The starting design is an antibody Fv modelled against a YbjN domain-containing protein from Alphaproteobacteria.

Target sequence: MTSLQFDMGADPQPPIDTLEHYFSSHNWAFERDGDEEIVTTVKGSWSDYELRALWREEDRVLQFIALTGINAGASRTDAETRANLFETLALVNEQLWIGHFEQWSADGALLFRHAVLLDGPDDAALSMPQAHALVDAAIDECERYYPVFQFVLWGGKGPREALAAAMVETEGEA

Starting Fv: VH: EVQLQQSGAEVVRSGASVKLSCTASGFLGPDDLIHWVKQRPEKGLEWIGWITLSGNKKYVPKFQGKATMTADTSSNTAYLQLSSLTSEDTAVYYCNAMQLVNNTWFDYWGQGTLVTVSA VL: DIVMTQSQKFMSTSVGDRVSITCKASQNIFIFLAWYQQKPGQSPKLMIYSADERHTGVPDRFTGSGSGTDFTLTISNMQSEDLADYFCQQYIPQYFTFGAGTKLELK

This is the structural model for those sequences.
Amino acid sequence: MTSLQFDMGADPQPPIDTLEHYFSSHNWAFERDGDEEIVTTVKGSWSDYELRALWREEDRVLQFIALTGINAGASRTDAETRANLFETLALVNEQLWIGHFEQWSADGALLFRHAVLLDGPDDAALSMPQAHALVDAAIDECERYYPVFQFVLWGGKGPREALAAAMVETEGEA
Amino acid sequence: EVQLQQSGAEVVRSGASVKLSCTASGFLGPDDLIHWVKQRPEKGLEWIGWITLSGNKKYVPKFQGKATMTADTSSNTAYLQLSSLTSEDTAVYYCNAMQLVNNTWFDYWGQGTLVTVSA
Amino acid sequence: DIVMTQSQKFMSTSVGDRVSITCKASQNIFIFLAWYQQKPGQSPKLMIYSADERHTGVPDRFTGSGSGTDFTLTISNMQSEDLADYFCQQYIPQYFTFGAGTKLELK
Repeated sequence: MTSLQFDMGADPQPPIDTLEHYFSSHNWAFERDGDEEIVTTVKGSWSDYELRALWREEDRVLQFIALTGINAGASRTDAETRANLFETLALVNEQLWIGHFEQWSADGALLFRHAVLLDGPDDAALSMPQAHALVDAAIDECERYYPVFQFVLWGGKGPREALAAAMVETEGEA
Repeated sequence: EVQLQQSGAEVVRSGASVKLSCTASGFLGPDDLIHWVKQRPEKGLEWIGWITLSGNKKYVPKFQGKATMTADTSSNTAYLQLSSLTSEDTAVYYCNAMQLVNNTWFDYWGQGTLVTVSA
Repeated sequence: DIVMTQSQKFMSTSVGDRVSITCKASQNIFIFLAWYQQKPGQSPKLMIYSADERHTGVPDRFTGSGSGTDFTLTISNMQSEDLADYFCQQYIPQYFTFGAGTKLELK
């Protein structure tokens, strides 16, 4: 009976704590702003991917963002290439199980984004396995589709050609 | 057609700073990239980073802290500032812009600026 | 970082010869490979892009080939004005990396 007398009404742990622990365990340097934001940079095959997590306690939504390092608006992009990029985003996003790629209109940054709702009973928190899955998904999708976007932007390929070219060249990749 | 005009050669003392310029004539949009490239005879070409006239920029990590890129949209000019100069900073510095128009590449290079760092 | 390796720093050649300069990438860069020519005191000049596409004004004797990790620049019927440094460059990431160069010299 004595265990039933303890108050278990502790506040939920912010997911930024879990992400900080995850980044620390990988020896990744990071910058944290309170319970609301954490940023790290991870070296990939194509880019140093900037991973950014944004937490809003009032909504209990975690936004997870991976910047690809591609900035489509930072190159001179004619209307045809822009239309091809947008169709490519649609075709790529059709393939994704979670998250999506998008281009931010303000600076042309091309990025992967996924939102996680932690609003549930019993102070739902982000687990270490969830942090691992989220980070892995973001990096893996950036690694898989970065060449597709470059075929559209710099390779002169249409959307379906870019997908086909990147898939053929990555056959046998582990 | 774009032409890139760079500032003249510099002779500067070790420990000082220098600011190089690259002025575009012809059309460069606010989101077109201007790249900075360092060349030493023994080290070949080294990419420093890129900047847009709108102020977006990215550095190769080894040049963070050494190089500072800025841009002035009104004069179509990109700047490269090099700080805490050492003999390893003696090099020719190029600016470069690329455009892809109708599957044709246009590749523009400035003439290069020689920076010589004296003891 | 993607390392671009040009294994021969110098190559001796004669006018009229066929010359092949090689470049190897440390990982798959698909076709995102450019070749530059540079003469003393001059800026680099783009010769080949997308591994095998000649830049405007480049003579037919310059041919690029390869994909993935192994690339070759071939100069058929070499001319005296072709004596220069030749650099490969990858451009698939936003961070350019260059080979160390291959200098063509007269035999």

H: and L: mark heavy- and light-chain residues, numbered sequentially along each chain, and target residues have no prefix. Every structure and binding outcome here is computed, not measured.

The light chain sits against the target's loop residue W46 and a helical face bearing P147, Q150, F151 and W154, mainly through L:F30, L:F32 and L:I92. CDR-H3 meets W154 with H:M98, H:L100 and H:W105, while CDR-H1 lies along the loop carrying R76. Each candidate mutates the baseline, the best design so far.

## Candidate 1

H:W50Y + H:W105Y + L:I31F is predicted to bind much worse. In the baseline, H:W50 in CDR-H2 grazes N71, H:W105 rests on W154, and L:I31 in CDR-L1 meets F151. Shrinking one ring and enlarging the isoleucine may spoil that fit, but the candidate has no reliable pose to inspect.

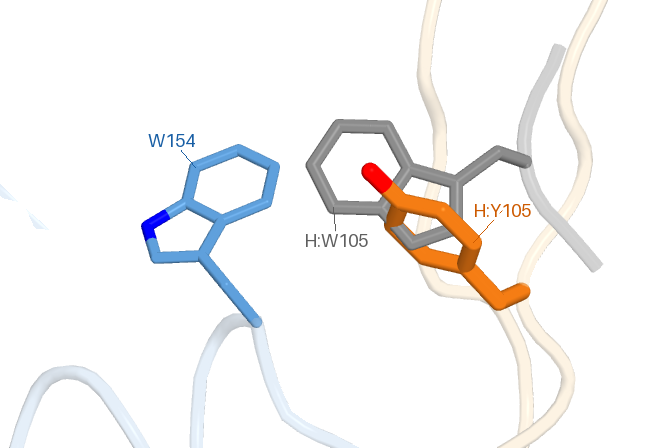
H:W105Y is shown near W154, with the old side chain gray, the new one orange and target residues blue. Only one of the repeated predictions is pictured each time, with dashes for its possible hydrogen bonds; the text goes by what most predictions agree on, which may be fewer bonds.

## Candidate 2

H:D32Y + H:L33D is predicted to boost binding. In CDR-H1, H:D32 lies against R76 without a salt bridge, and H:L33 only brushes A74. Afterward, H:Y32 has no stable contact, but H:D33 forms a salt bridge with R76. Moving the negative charge one position along probably pairs it better with the arginine, though neither mutation is tested alone. Both enter the baseline.

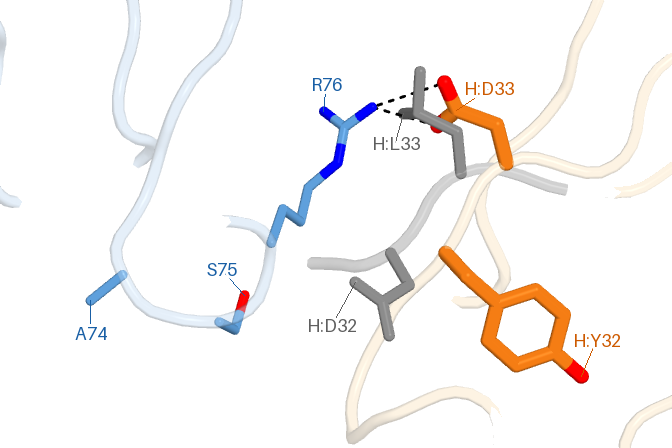
H:D32Y + H:L33D is shown with A74, S75 and R76.

## Candidate 3

With H:L100G + H:N103D in CDR-H3, predicted binding diminishes. The leucine packs against W154, whereas glycine scarcely reaches L153 and W154. H:103 skims G156 before and after. Losing nonpolar cover over the tryptophan is the likely cost, despite new side-chain hydrogen bonds from H:N102 to D78 and T81.

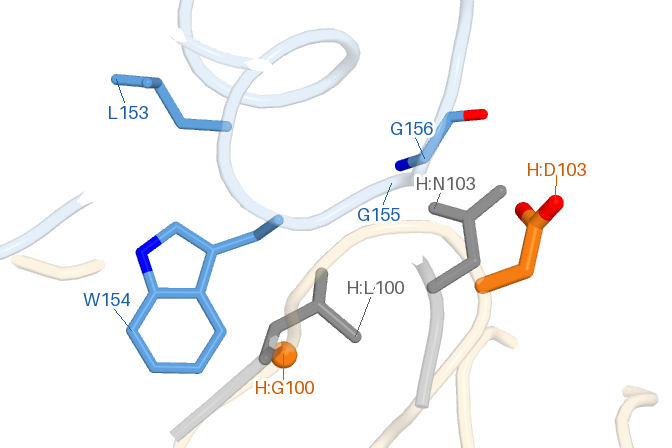
H:L100G + H:N103D is shown beside L153, W154, G155 and G156.

## Candidate 4

H:D33R + H:L100M + H:V101I is predicted to bind worse. Methionine keeps the W154 contact, and isoleucine, like valine, barely reaches D78. The clearest change is at H:33, where arginine hydrogen-bonds to the G69 backbone but replaces the salt bridge with a positive charge close to R76. Repulsion plausibly outweighs the new bond.

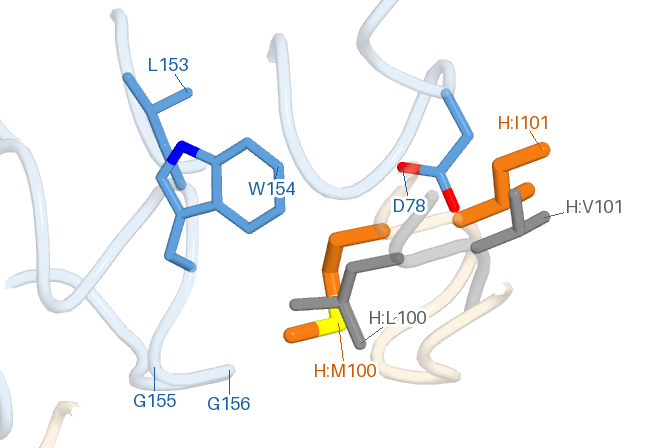
H:L100M + H:V101I is shown with D78, L153 and W154.

## Candidate 5

Predicted binding falls sharply with L:F30R + L:I31N + L:Y91F. The baseline's L:F30 nestles among W46, P147, F151, A166 and E169, with L:I31 on F151 and L:Y91 of CDR-L3 on W154. Charged and polar replacements probably suit the largely nonpolar CDR-L1 site poorly, although no dependable pose emerges to confirm this.

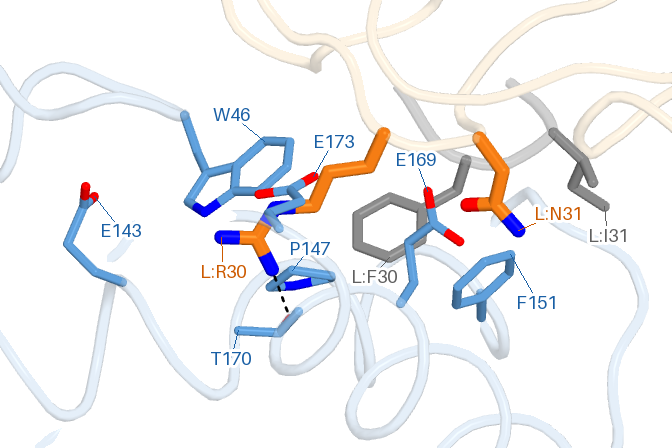
L:F30R + L:I31N is shown near W46, P147, F151 and E169.

## Candidate 6

H:T52P + L:F30V + L:Y91D is predicted to diminish binding greatly. The aromatic rings in the L:30 pocket and against W154 give way to a small valine and a charged aspartate. Proline also constrains CDR-H2, where H:T52 grazes R76. Lost ring packing is a reasonable suspect, but the model cannot place this Fv with confidence.

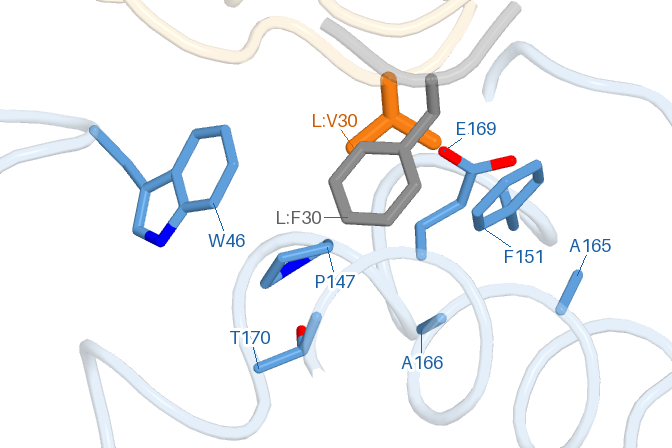
L:F30V is shown among W46, P147, F151 and A166.

## Candidate 7

H:N56D + L:F32I + L:Y95R is expected to bind far worse. In the baseline, H:N56 in CDR-H2 brushes N71, L:F32 spans Q150, F151 and W154, and L:Y95 in CDR-L3 hydrogen-bonds to D48. Isoleucine may not cover the helix as a flat ring does. Arginine could in principle pair with D48, but the pose is too uncertain to tell.

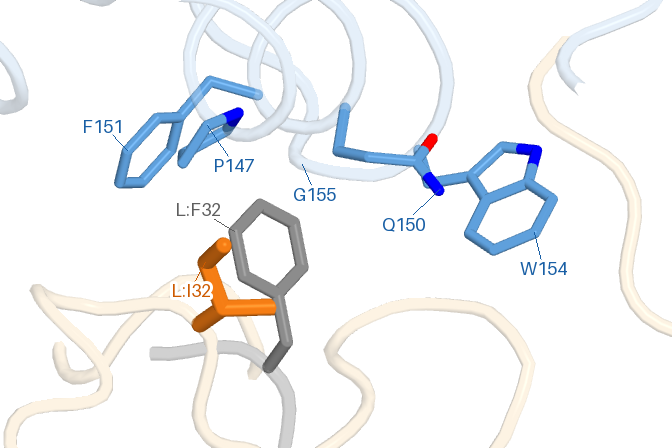
L:F32I is shown facing Q150, F151 and W154.

## Candidate 8

L:F32W + L:Y95F is predicted to weaken binding substantially. Both positions stay aromatic, yet no convincing pose results. Tryptophan may be too bulky for the place L:F32 holds against the helix, and phenylalanine lacks the hydroxyl that L:Y95 offers D48. Even conservative swaps can alter fit and hydrogen bonding.

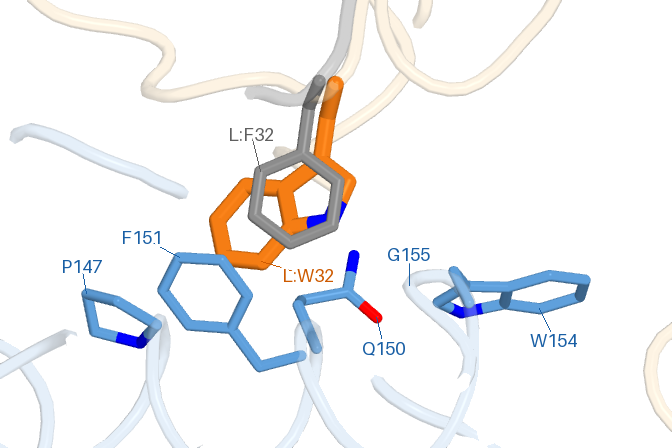
L:F32W is shown beside Q150, F151 and W154.

## Candidate 9

For L:F30L + L:S50K, the prediction is much worse binding. Leucine keeps most of the phenylalanine's neighbours but loses A166. In CDR-L2, a serine that skims W154 becomes a lysine lying against G155. Elsewhere, H:L100 loses its packing on W154 and L:I92 on P147. An underfilled pocket or an intruding lysine could loosen the interface, and the pair does not distinguish them.

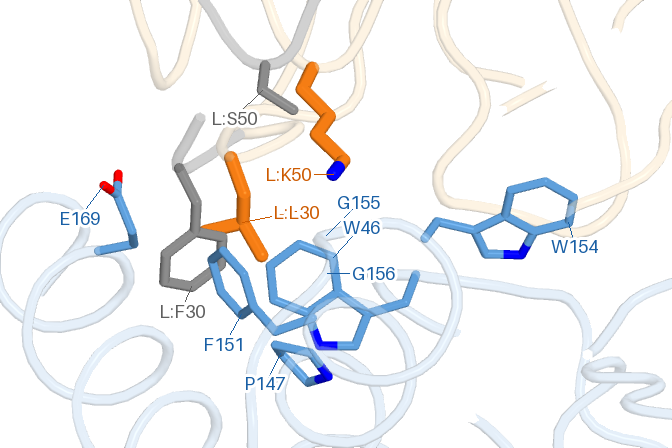
L:F30L + L:S50K is shown with W46, P147, F151, W154 and G155.

## Candidate 10

H:D31E + L:I31F + L:Y91T is predicted to bind far worse. H:D31 only grazes S75 and R76, so the light-chain mutations seem likelier causes: one adds bulk against F151, and the other takes a ring away from W154. Without a trustworthy pose, this remains an inference.

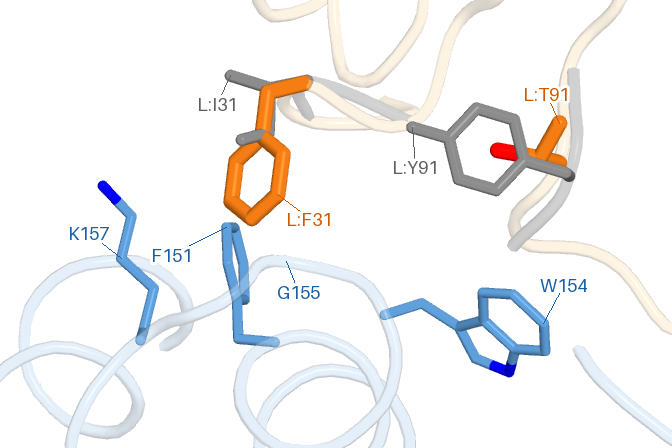
L:I31F + L:Y91T is laid onto the baseline's pose near F151 and W154.

## Candidate 11

A large predicted loss of binding follows L:Q27F + L:I31Y + L:F32W. All three enlarge CDR-L1, where L:Q27 lightly touches S45 and W46 and the other two rest on F151. The pose is again unresolved, so crowding is only a possibility. Still, every candidate with an aromatic L:31 or a tryptophan at L:32 fares similarly.

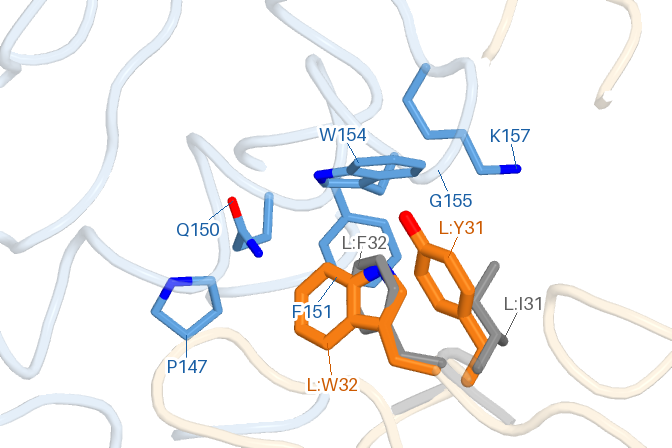
L:F32W + L:I31Y is overlaid on the baseline's pose by Q150, F151 and W154.

## Candidate 12

H:Q99R + H:N102S + L:F30Y is predicted to bind better. Tyrosine keeps the ring among W46, P147, F151 and A166 and adds a hydrogen bond to the A166 backbone. In CDR-H3, H:S102 hydrogen-bonds to E80, replacing the backbone bond from H:N102 to D78. H:R99, like the glutamine before it, makes only glancing contact.

Unlike arginine, valine or leucine, tyrosine preserves the aromatic shape at L:30, which may explain part of the gain. The three mutations share the credit and all join the baseline.

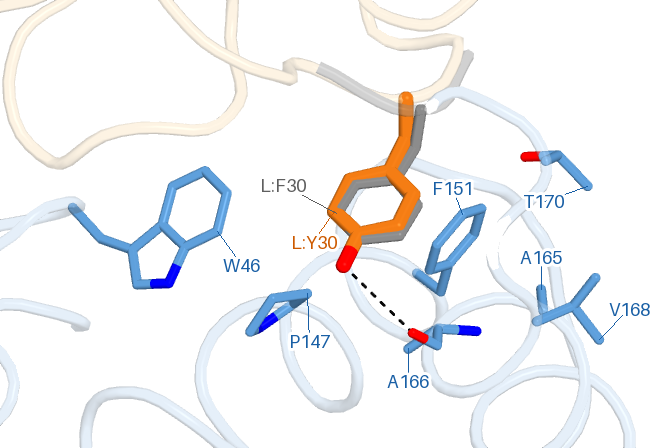
L:F30Y is shown among W46, P147, F151 and A166.

## Candidate 13

H:L100F + H:V101T + H:W105P is predicted to diminish binding severely. The baseline's H:L100 lies on W154 and G155, H:V101 on D78, and H:W105 on W154. Proline removes a large ring and could reshape CDR-H3. With no credible pose, however, the loss cannot be assigned to any one mutation.

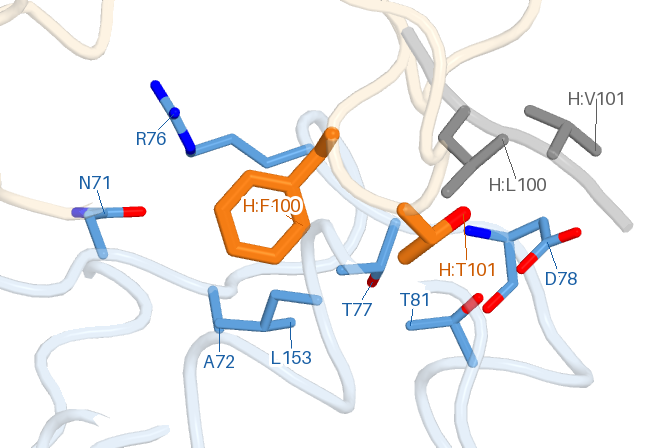
H:L100F + H:V101T is laid onto the baseline's pose near R76, D78 and L153.

## Candidate 14

Binding is expected to worsen with H:R99K + L:Y95N + L:F96P. Lysine lies against R76, which the arginine only grazes, possibly bringing like charges closer. L:N95 loses the tyrosine's light touch on D48, and neither residue at L:96 steadily meets the target. Neighbouring L:Q94 loses its hydrogen bond to the D48 backbone, suggesting that the mutations disturb CDR-L3.

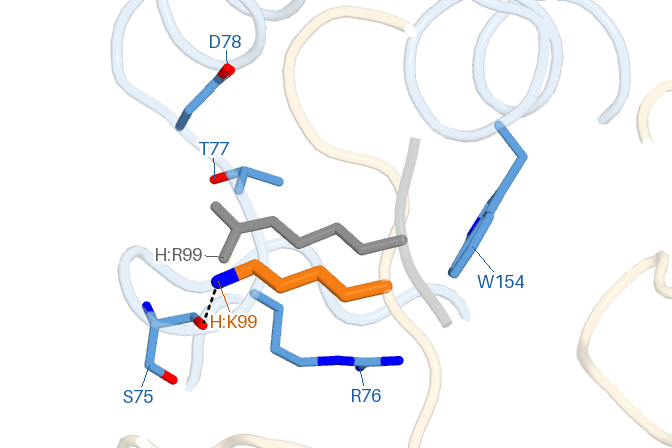
H:R99K is shown with R76, T77, D78 and W154.

## Candidate 15

H:L100F + L:P93A + L:F96W is predicted to boost binding greatly. H:F100 packs on L153 and W154, where leucine meets W154 and G155. In CDR-L3, alanine retains the proline's contact with W46, and L:W96 reaches W154, whereas L:F96 has no stable contact.

Larger rings from both chains plausibly enclose W154 more fully, though their separate contributions are unknown. H:L100F also appears in candidate 13, so its partners evidently matter. All three mutations are kept.

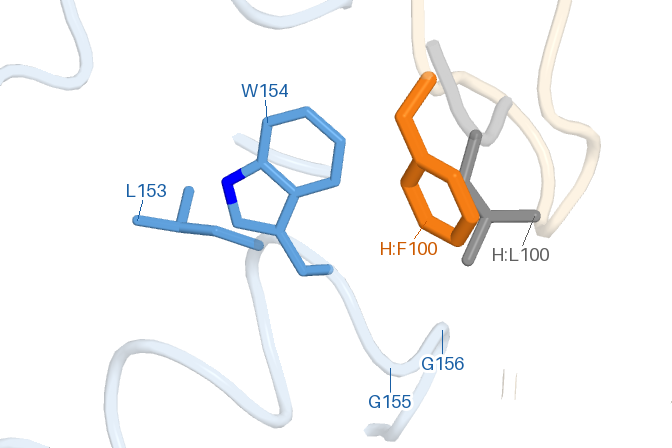
H:L100F is shown beside L153, W154, G155 and G156.

## The resulting design

Candidate 15 is the best overall, with a confidently modelled interface and far better predicted binding than the start. It carries H:D32Y + H:L33D + H:Q99R + H:L100F + H:N102S + L:F30Y + L:P93A + L:F96W.

Final Fv: VH: EVQLQQSGAEVVRSGASVKLSCTASGFLGPDYDIHWVKQRPEKGLEWIGWITLSGNKKYVPKFQGKATMTADTSSNTAYLQLSSLTSEDTAVYYCNAMRFVSNTWFDYWGQGTLVTVSA VL: DIVMTQSQKFMSTSVGDRVSITCKASQNIYIFLAWYQQKPGQSPKLMIYSADERHTGVPDRFTGSGSGTDFTLTISNMQSEDLADYFCQQYIAQYWTFGAGTKLELK

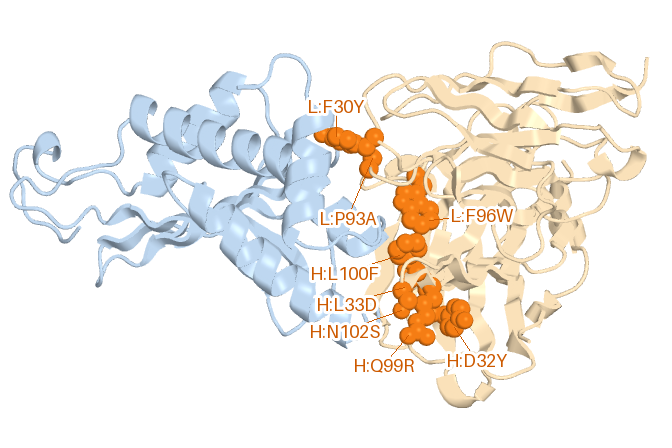
The final complex shows the target in pale blue, the Fv in pale orange and side chains that differ from the start as orange spheres.

## What the predictions favor

The predictions favor nonpolar, largely aromatic cover around W154, supplied by H:M98, H:F100, L:F32, L:Y91 and L:W96. The pocket of W46, P147, F151 and A166 suits a ring at L:30, with tyrosine adding a hydrogen bond. R76 suits an acidic partner at H:33. The final model also rests on L:I31 against F151 and on L:I92 and L:Q94, which hydrogen-bond to the target around Y146, Q150 and W46–D48.

The changes to avoid are a positive charge at H:33, glycine at H:100, a non-aromatic L:30, an aromatic L:31, and replacement of L:F32, L:Y91, L:Y95 or H:W105. Because these mutations are only tested in combination, each warning is provisional.